# Reshaping a minibinder for a short-chain dehydrogenase

The target is a short-chain dehydrogenase from Bacillales, possibly just one domain of it, and the binder is an 89-residue miniprotein.

Target sequence: MSENSKVALVTGGNRGVGFEMVKQLALSGYKVILTSRDPEKGHQAAQKLKELALDVSFVQMAVDQQDSVRQAAIEVNERYGRVDVLINNAGVYLDFSKELYDIR

Starting binder: HLRIILEDEEARLEITLEFPGGKYALAEFRLFLYVRREGGEEVPVEVGVQNITVNAEDEEEAREAVRLIVKAALEEAEEMVREYREALQ

In silico complex, binder last:
Amino acid sequence: MSENSKVALVTGGNRGVGFEMVKQLALSGYKVILTSRDPEKGHQAAQKLKELALDVSFVQMAVDQQDSVRQAAIEVNERYGRVDVLINNAGVYLDFSKELYDIR
Amino acid sequence: HLRIILEDEEARLEITLEFPGGKYALAEFRLFLYVRREGGEEVPVEVGVQNITVNAEDEEEAREAVRLIVKAALEEAEEMVREYREALQ
């Protein structure tokens, strides 16, 4: 029995394997944060999953831009307060965990 | 590391998992489609590769995340095979 919903963040989650990972995590009971460089594609992807009654939110993030990563970390911390699982799927090696830790 | 190979007559999905520390996992997915060449020879063509890292709060969480990631890769592989077949019509 799960006492609390866990939060997962998936970078590059608007299509392909990333999108499917977001879906599978949400089906398993996670609250999932989907990120995408393109806000329109990210909103569309999140909306598709919300139409399936899945708990998915979108945060815009260009993983190759340090300023974008920092702003996303601030937003995630303010809206959710925690990330229990970070899945880096976008293929860029910026450390989102470090940015999130720095604002805590 | 673990290597998992799932293969049928149309495709091969190779999954490589590494657990360098209990809370961390690395996953690599490589998808190959078999394409029939002139003369009937089937050749594997790599059509997808994805490298994924997992940072979780503890080992149990990392293992659960990996299980879900593998499931997601299987679903995506099936979708890619279907799309490829439709594109060849």

The site combines an exposed strand around target L86 and N88 with a helix face running from V17 to S28. The binder's fourth strand pairs with the former, and its helix lies against the latter.

All structures and binding effects here are inferred by computation, not observed. Each variant is made from the incumbent, the best design so far, and compared with it.

## Q to K at position 50

Problem: Binder Q50 rests on target N89 and hydrogen-bonds to its side chain and backbone. Should lysine be avoided here?

Solution: Not necessarily; the prediction is neutral. K50 loses the packing but keeps both bonds, probably because its amine is also a donor.

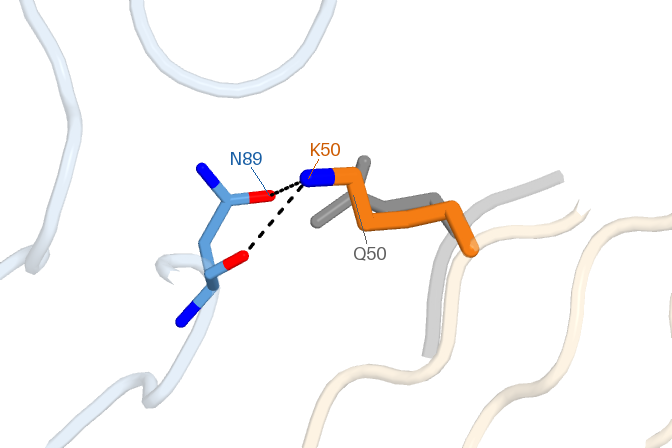
Q to K at position 50 beside target N89, with the old side chain gray, the new one orange and target residues blue. Only one of the repeated predictions is pictured each time, with dashes for its possible hydrogen bonds; the discussion ignores those that don't recur across predictions.

## T to I at position 53

Problem: Binder T53 pairs with target N88, backbone to backbone. What is the likely effect of isoleucine?

Solution: Likely no real change in binding. The bond persists, and both side chains are branched in a way that suits strands.

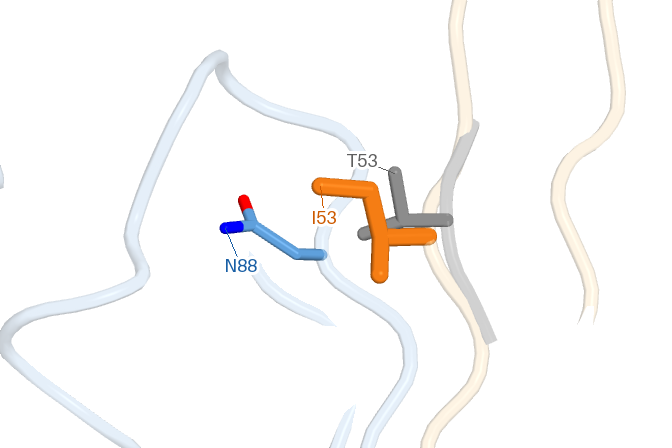
T to I at position 53, near target N88.

## T to I at position 53 and N to L at position 55

Problem: Binder T53 and N55 pair with the backbones of target N88 and L86. Judge this double variant: does predicted binding drop?

Solution: Yes, it drops. Isoleucine alone is neutral, which points to L55 or the combination. Both backbone bonds survive and binder E76 nears the like-charged target E20, but the contacts offer no clear explanation.

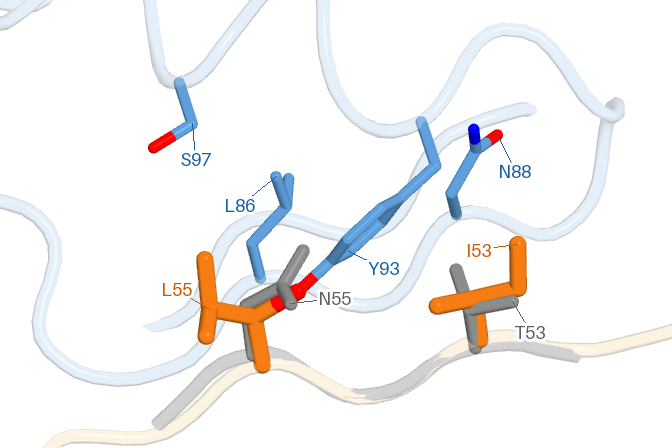
T to I at position 53 and N to L at position 55, with target L86, N88 and Y93.

## E to K at position 57 and A to I at position 72

Problem: Binder E57 touches target D84 and bonds to its backbone, while A72 sits against target E20 and M21. Is this variant predicted to be stronger, weaker or unchanged?

Solution: Weaker. K57 keeps the old contacts. I72 also reaches target Q24, while binder K71 loses Q24 and L68 loses target S28. Extra bulk may displace the helix, though neither replacement is isolated.

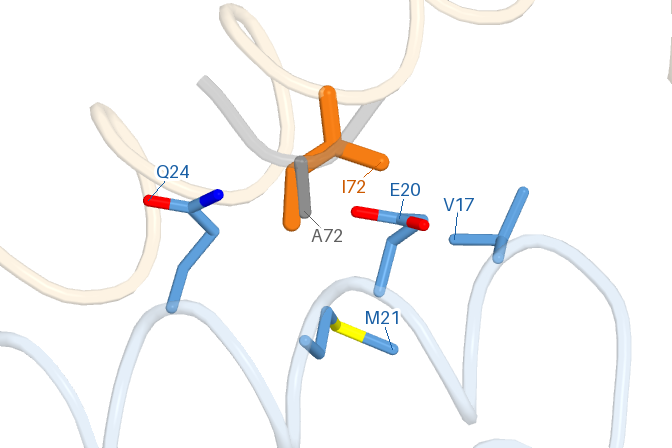
A to I at position 72, among target V17, E20, M21 and Q24.

## A to L at position 72

Problem: Binder A72 meets target E20 and M21 with only a methyl group. Should leucine be avoided?

Solution: Yes, predicted binding falls sharply. No reliable bound arrangement emerges, suggesting that leucine does not fit between the helices.

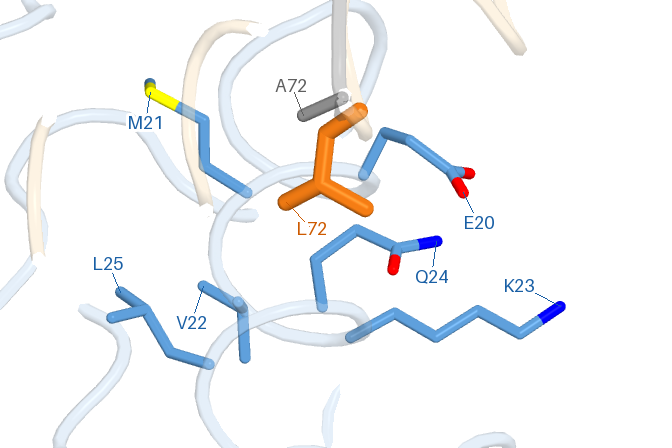
A to L at position 72, overlaid on the incumbent's pose near target E20, M21 and Q24.

## L to F at position 68 and E to Q at position 76

Problem: Binder L68 lies on target L25 and S28, and E76 on target G16 and V17. What is the likely effect of replacing both?

Solution: Likely a loss in binding. Both positions keep their partners, and F68 adds target Q24, which now hydrogen-bonds to binder K71. Binder Q50 stops packing on target N89. The ring may crowd the helices, but the two effects cannot be separated.

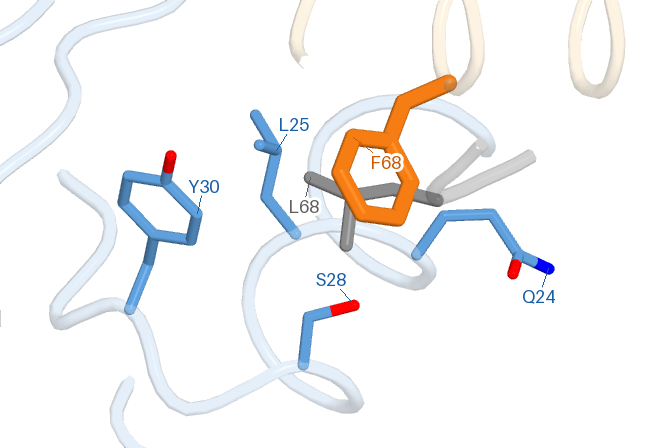
L to F at position 68, with target Q24, L25, S28 and Y30.

## Q to F at position 50 and N to D at position 51

Problem: Binder Q50 hydrogen-bonds to target N89, while N51 only grazes target N88 and N89. Does this variant lower predicted binding?

Solution: No, it holds steady. F50 trades the bonds for packing on target V17 and Y93, which may compensate. D51 makes only glancing contact.

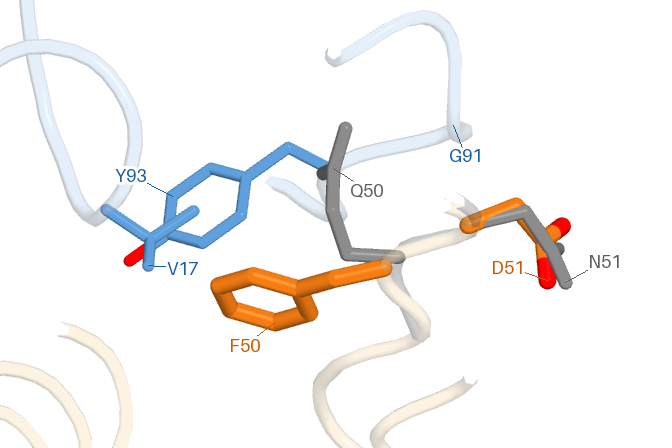
Q to F at position 50 and N to D at position 51, overlaid near target V17, G91 and Y93.

## A to N at position 72

Problem: Binder A72 faces target E20 and M21. Sort asparagine here by predicted binding: stronger, weaker or no change.

Solution: Much weaker, with no dependable placement on the target. A polar side chain fares as poorly as leucine, so size is the likely shared problem.

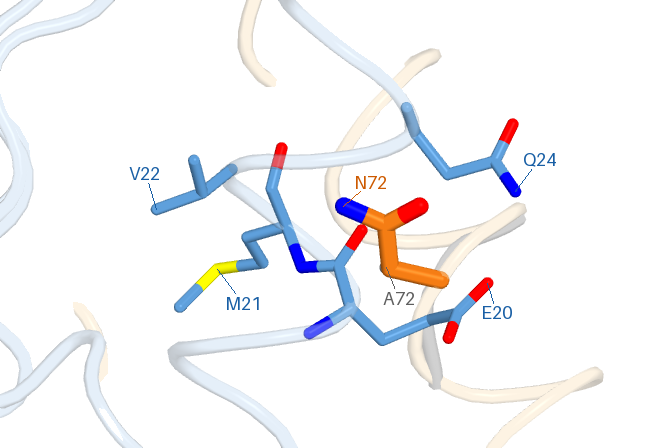
A to N at position 72, overlaid on the incumbent's pose near target E20, M21 and Q24.

## T to N at position 53 and E to N at position 57

Problem: Binder T53 and E57 bond to the backbones of target N88 and D84. Should this pair of asparagines be avoided?

Solution: Not necessarily; computed binding is about the same. Both backbone bonds remain. N57 adds a hydrogen bond to D84 while binder E75 slips off target E20, with no apparent net benefit.

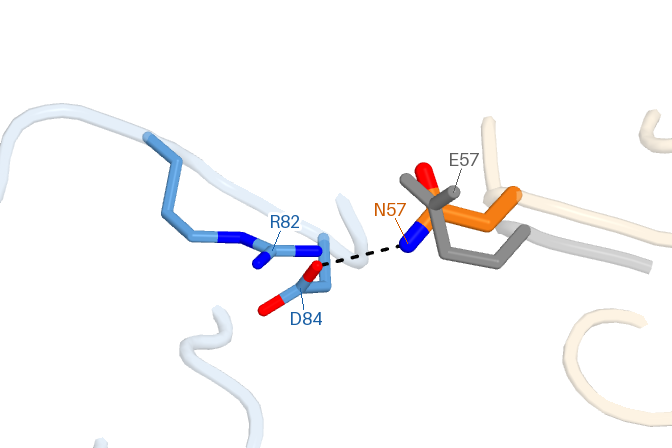
E to N at position 57, overlaid near target R82 and D84.

## I to V at position 52

Problem: Binder I52 rests on target M21. What is the likely effect of valine?

Solution: Likely a gain in binding. V52 still touches M21, and binder Q50 gains a hydrogen bond to the backbone of target A90. Removing one carbon may let the strand settle closer. This variant becomes the incumbent.

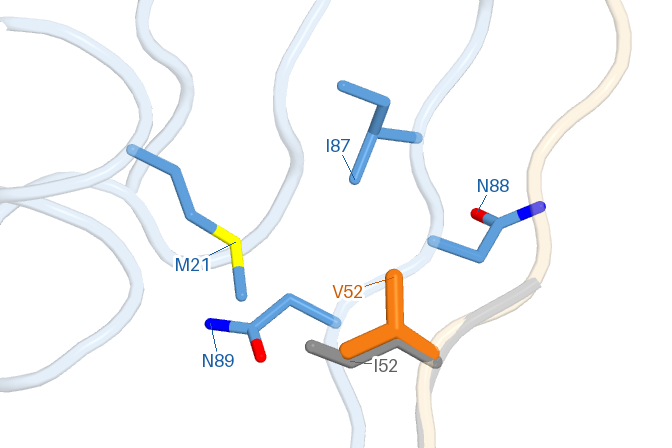
I to V at position 52, overlaid near target M21, I87, N88 and N89.

## E to K at position 76

Problem: Binder E76 lies against target G16 and V17. Judge the lysine variant: does predicted binding drop?

Solution: No, it holds steady, although binder Q50 loses its bond to target A90. K76 touches the same residues, suggesting that the side chain's carbon stem matters more than its charge.

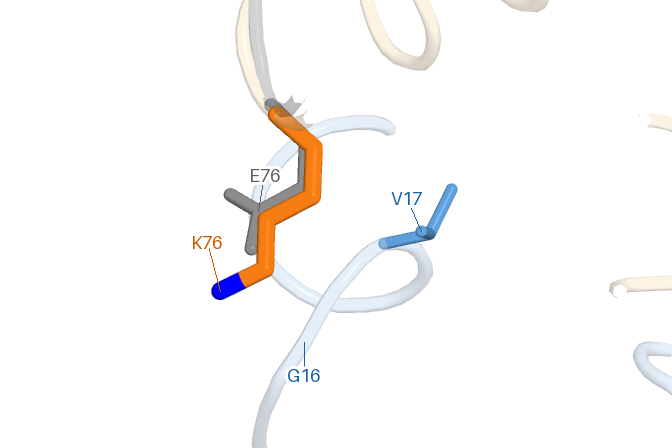
E to K at position 76, overlaid near target G16 and V17.

## V to T at position 35

Problem: Binder V35, on the third strand, touches target I103. Is threonine predicted to make a stronger binder, a weaker one or no difference?

Solution: No real difference. T35 has no lasting target contact, and binder I69 and Y84 lose target I87 and L100, respectively. These contacts seem dispensable.

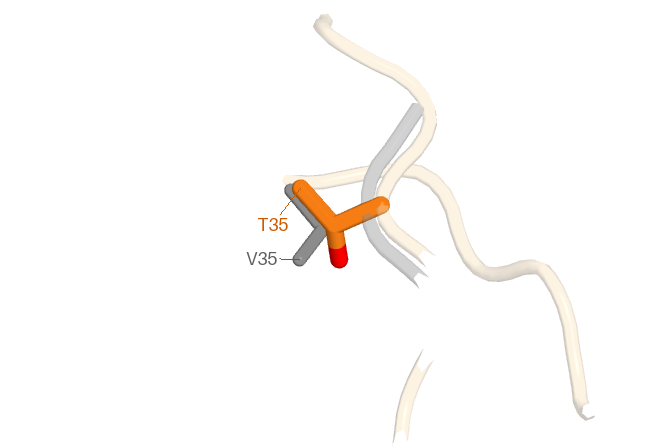
V to T at position 35, overlaid, with no target residue close enough to draw.

## Q to N at position 50

Problem: In the incumbent, Q50 packs against target V17, N89 and Y93, and hydrogen-bonds to N89 and the A90 backbone. Should asparagine be avoided?

Solution: No, it boosts predicted binding. N50 gives up the A90 bond but bonds to both N89 and Y93, still resting on V17 and Y93. Binder V52 now touches target N89, and V47 reaches target L94. The shorter amide probably draws the strands together. This variant, which retains V52, is the new incumbent.

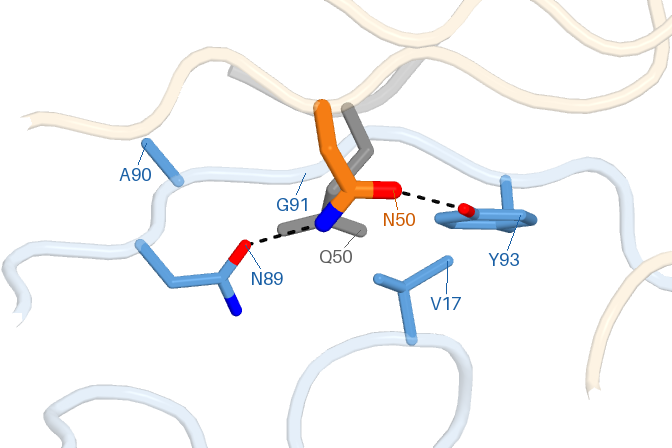
Q to N at position 50, among target V17, N89, A90, G91 and Y93.

## N to R at position 51

Problem: Binder N51 now pairs with the backbone of target A90. What is the likely effect of arginine?

Solution: Likely no real change in binding. R51 keeps the main-chain bond, and its side chain finds no partner on the target.

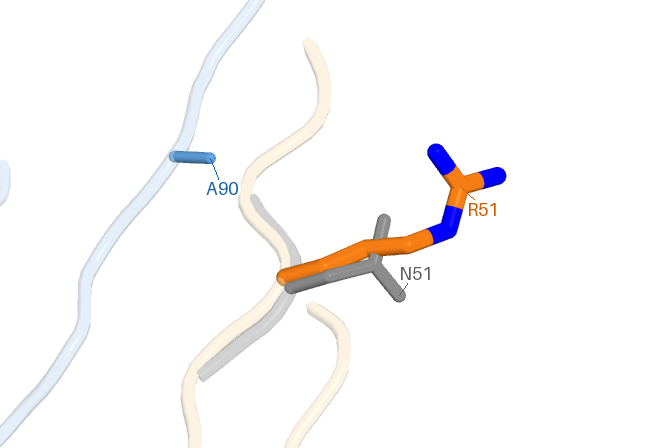
N to R at position 51, beside target A90.

## V to L at position 49

Problem: Binder V49 pairs with the backbone of target V92. Does leucine lower predicted binding?

Solution: No, it stays level. Yet L49 has no persistent target contact, and binder V47 loses its packing on target L94 and F96. The contacts do not explain why this costs so little.

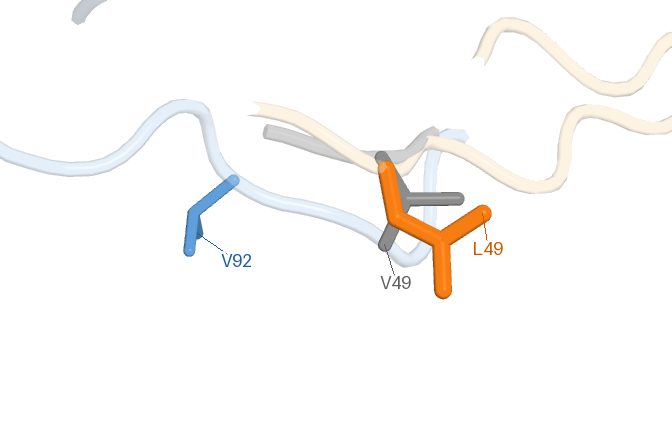
V to L at position 49, beside target V92.

## E to T at position 61 and E to R at position 75

Problem: Binder E61 forms a salt bridge with target K6, hydrogen-bonds to Y30 and touches D84 and V85. Binder E75 lies on target E20. Sort this variant by predicted binding: stronger, weaker or no change.

Solution: Stronger. T61 hydrogen-bonds to K6 and touches V85, while binder E64 takes over the salt bridge and the Y30 bond. Binder A56 also reaches V85. R75 rests on E20 without a salt bridge. Less negative charge near target D84 and E20 may help, but neither replacement can be credited alone. Both join V52 and N50 in the new incumbent.

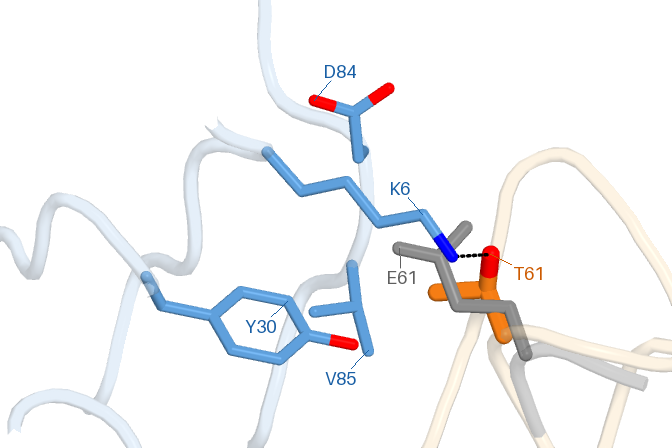
E to T at position 61, with target K6, Y30, D84 and V85.

## M to K at position 80

Problem: Binder M80 nestles against target Y93 and F96. Should lysine be avoided?

Solution: Not necessarily; the prediction is neutral. K80 leaves both rings and approaches the like-charged target R15. New contacts from binder Y84 to target L94, and from binder L88 to target L100 and R104, may offset this.

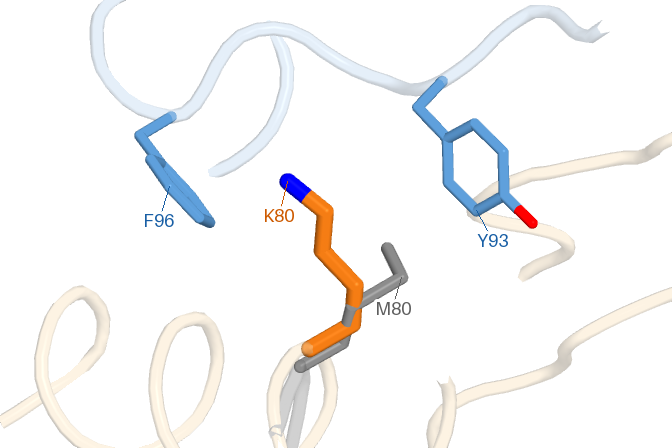
M to K at position 80, near target Y93 and F96.

## Y to W at position 84

Problem: Binder Y84 leans on target L100. What is the likely effect of tryptophan?

Solution: Likely little change in binding. W84 covers both L100 and target F96, but binder M80 and E83 lose F96, so the larger ring seems merely to redistribute the packing.

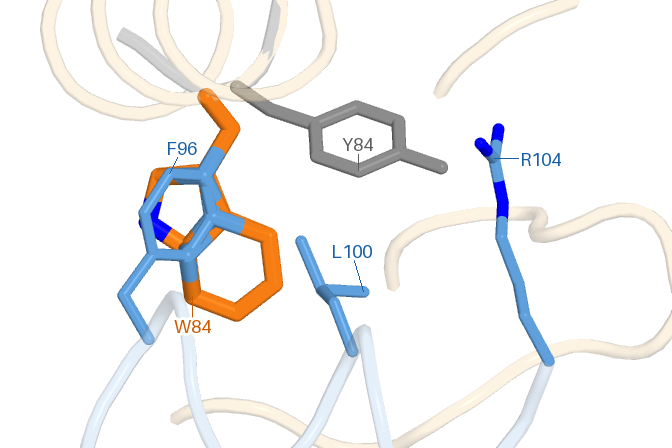
Y to W at position 84, with target F96, L100 and R104.

## N to M at position 55

Problem: Binder N55 pairs with the backbone of target L86. Judge the methionine variant: does predicted binding drop?

Solution: No, it holds steady. M55 keeps the bond and adds packing on L86. The earlier loss with leucine here is therefore unlikely to reflect hydrophobicity alone.

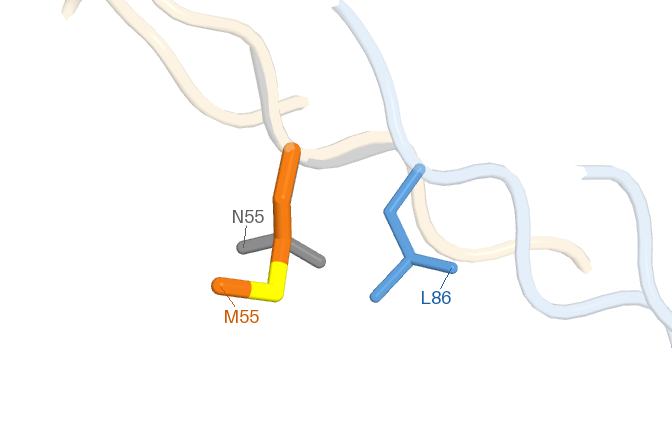
N to M at position 55, beside target L86.

## The resulting design

The best design carries I to V at position 52, Q to N at position 50, E to T at position 61 and E to R at position 75. It is predicted to bind far better than the start, through a confidently modelled interface.

Final binder: HLRIILEDEEARLEITLEFPGGKYALAEFRLFLYVRREGGEEVPVEVGVNNVTVNAEDEETAREAVRLIVKAALREAEEMVREYREALQ

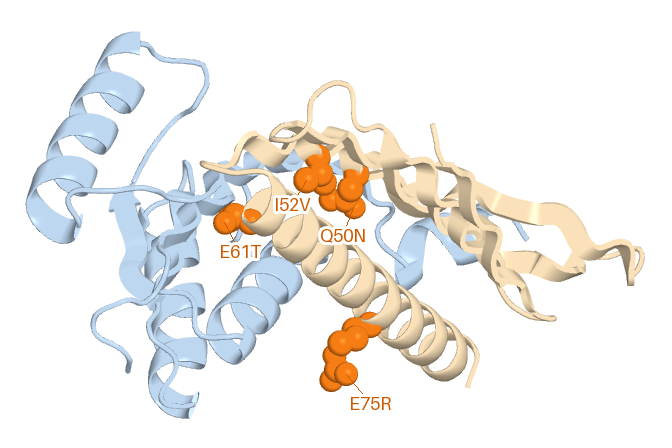
The final complex, with the target pale blue, the binder pale orange and the changed side chains as orange spheres.

## What this target wants

The predictions favor an extended backbone pairing, from binder positions 47, 49, 51, 53, 55 and 57 to target L94, V92, A90, N88, L86 and D84. Most side chains tried along it are tolerated, though leucine at 55 together with isoleucine at 53 is disfavored. Within this strand, compact residues do best: asparagine at 50, bonding to target N89 and Y93, and valine at 52.

On the binder helix, the predictions favor alanine at 72, against target E20 and M21; larger residues there are the main thing to avoid. Leucine at 68, on target Q24, L25 and S28, is the safer choice, although phenylalanine is tried only alongside another replacement. Threonine at 61 and arginine at 75 are favored as a pair, with binder E64 supplying the acid for target K6. Position 76 accepts either charge, and the hydrophobic patch around target F96, L100 and I103 tolerates the changes tried without rewarding them.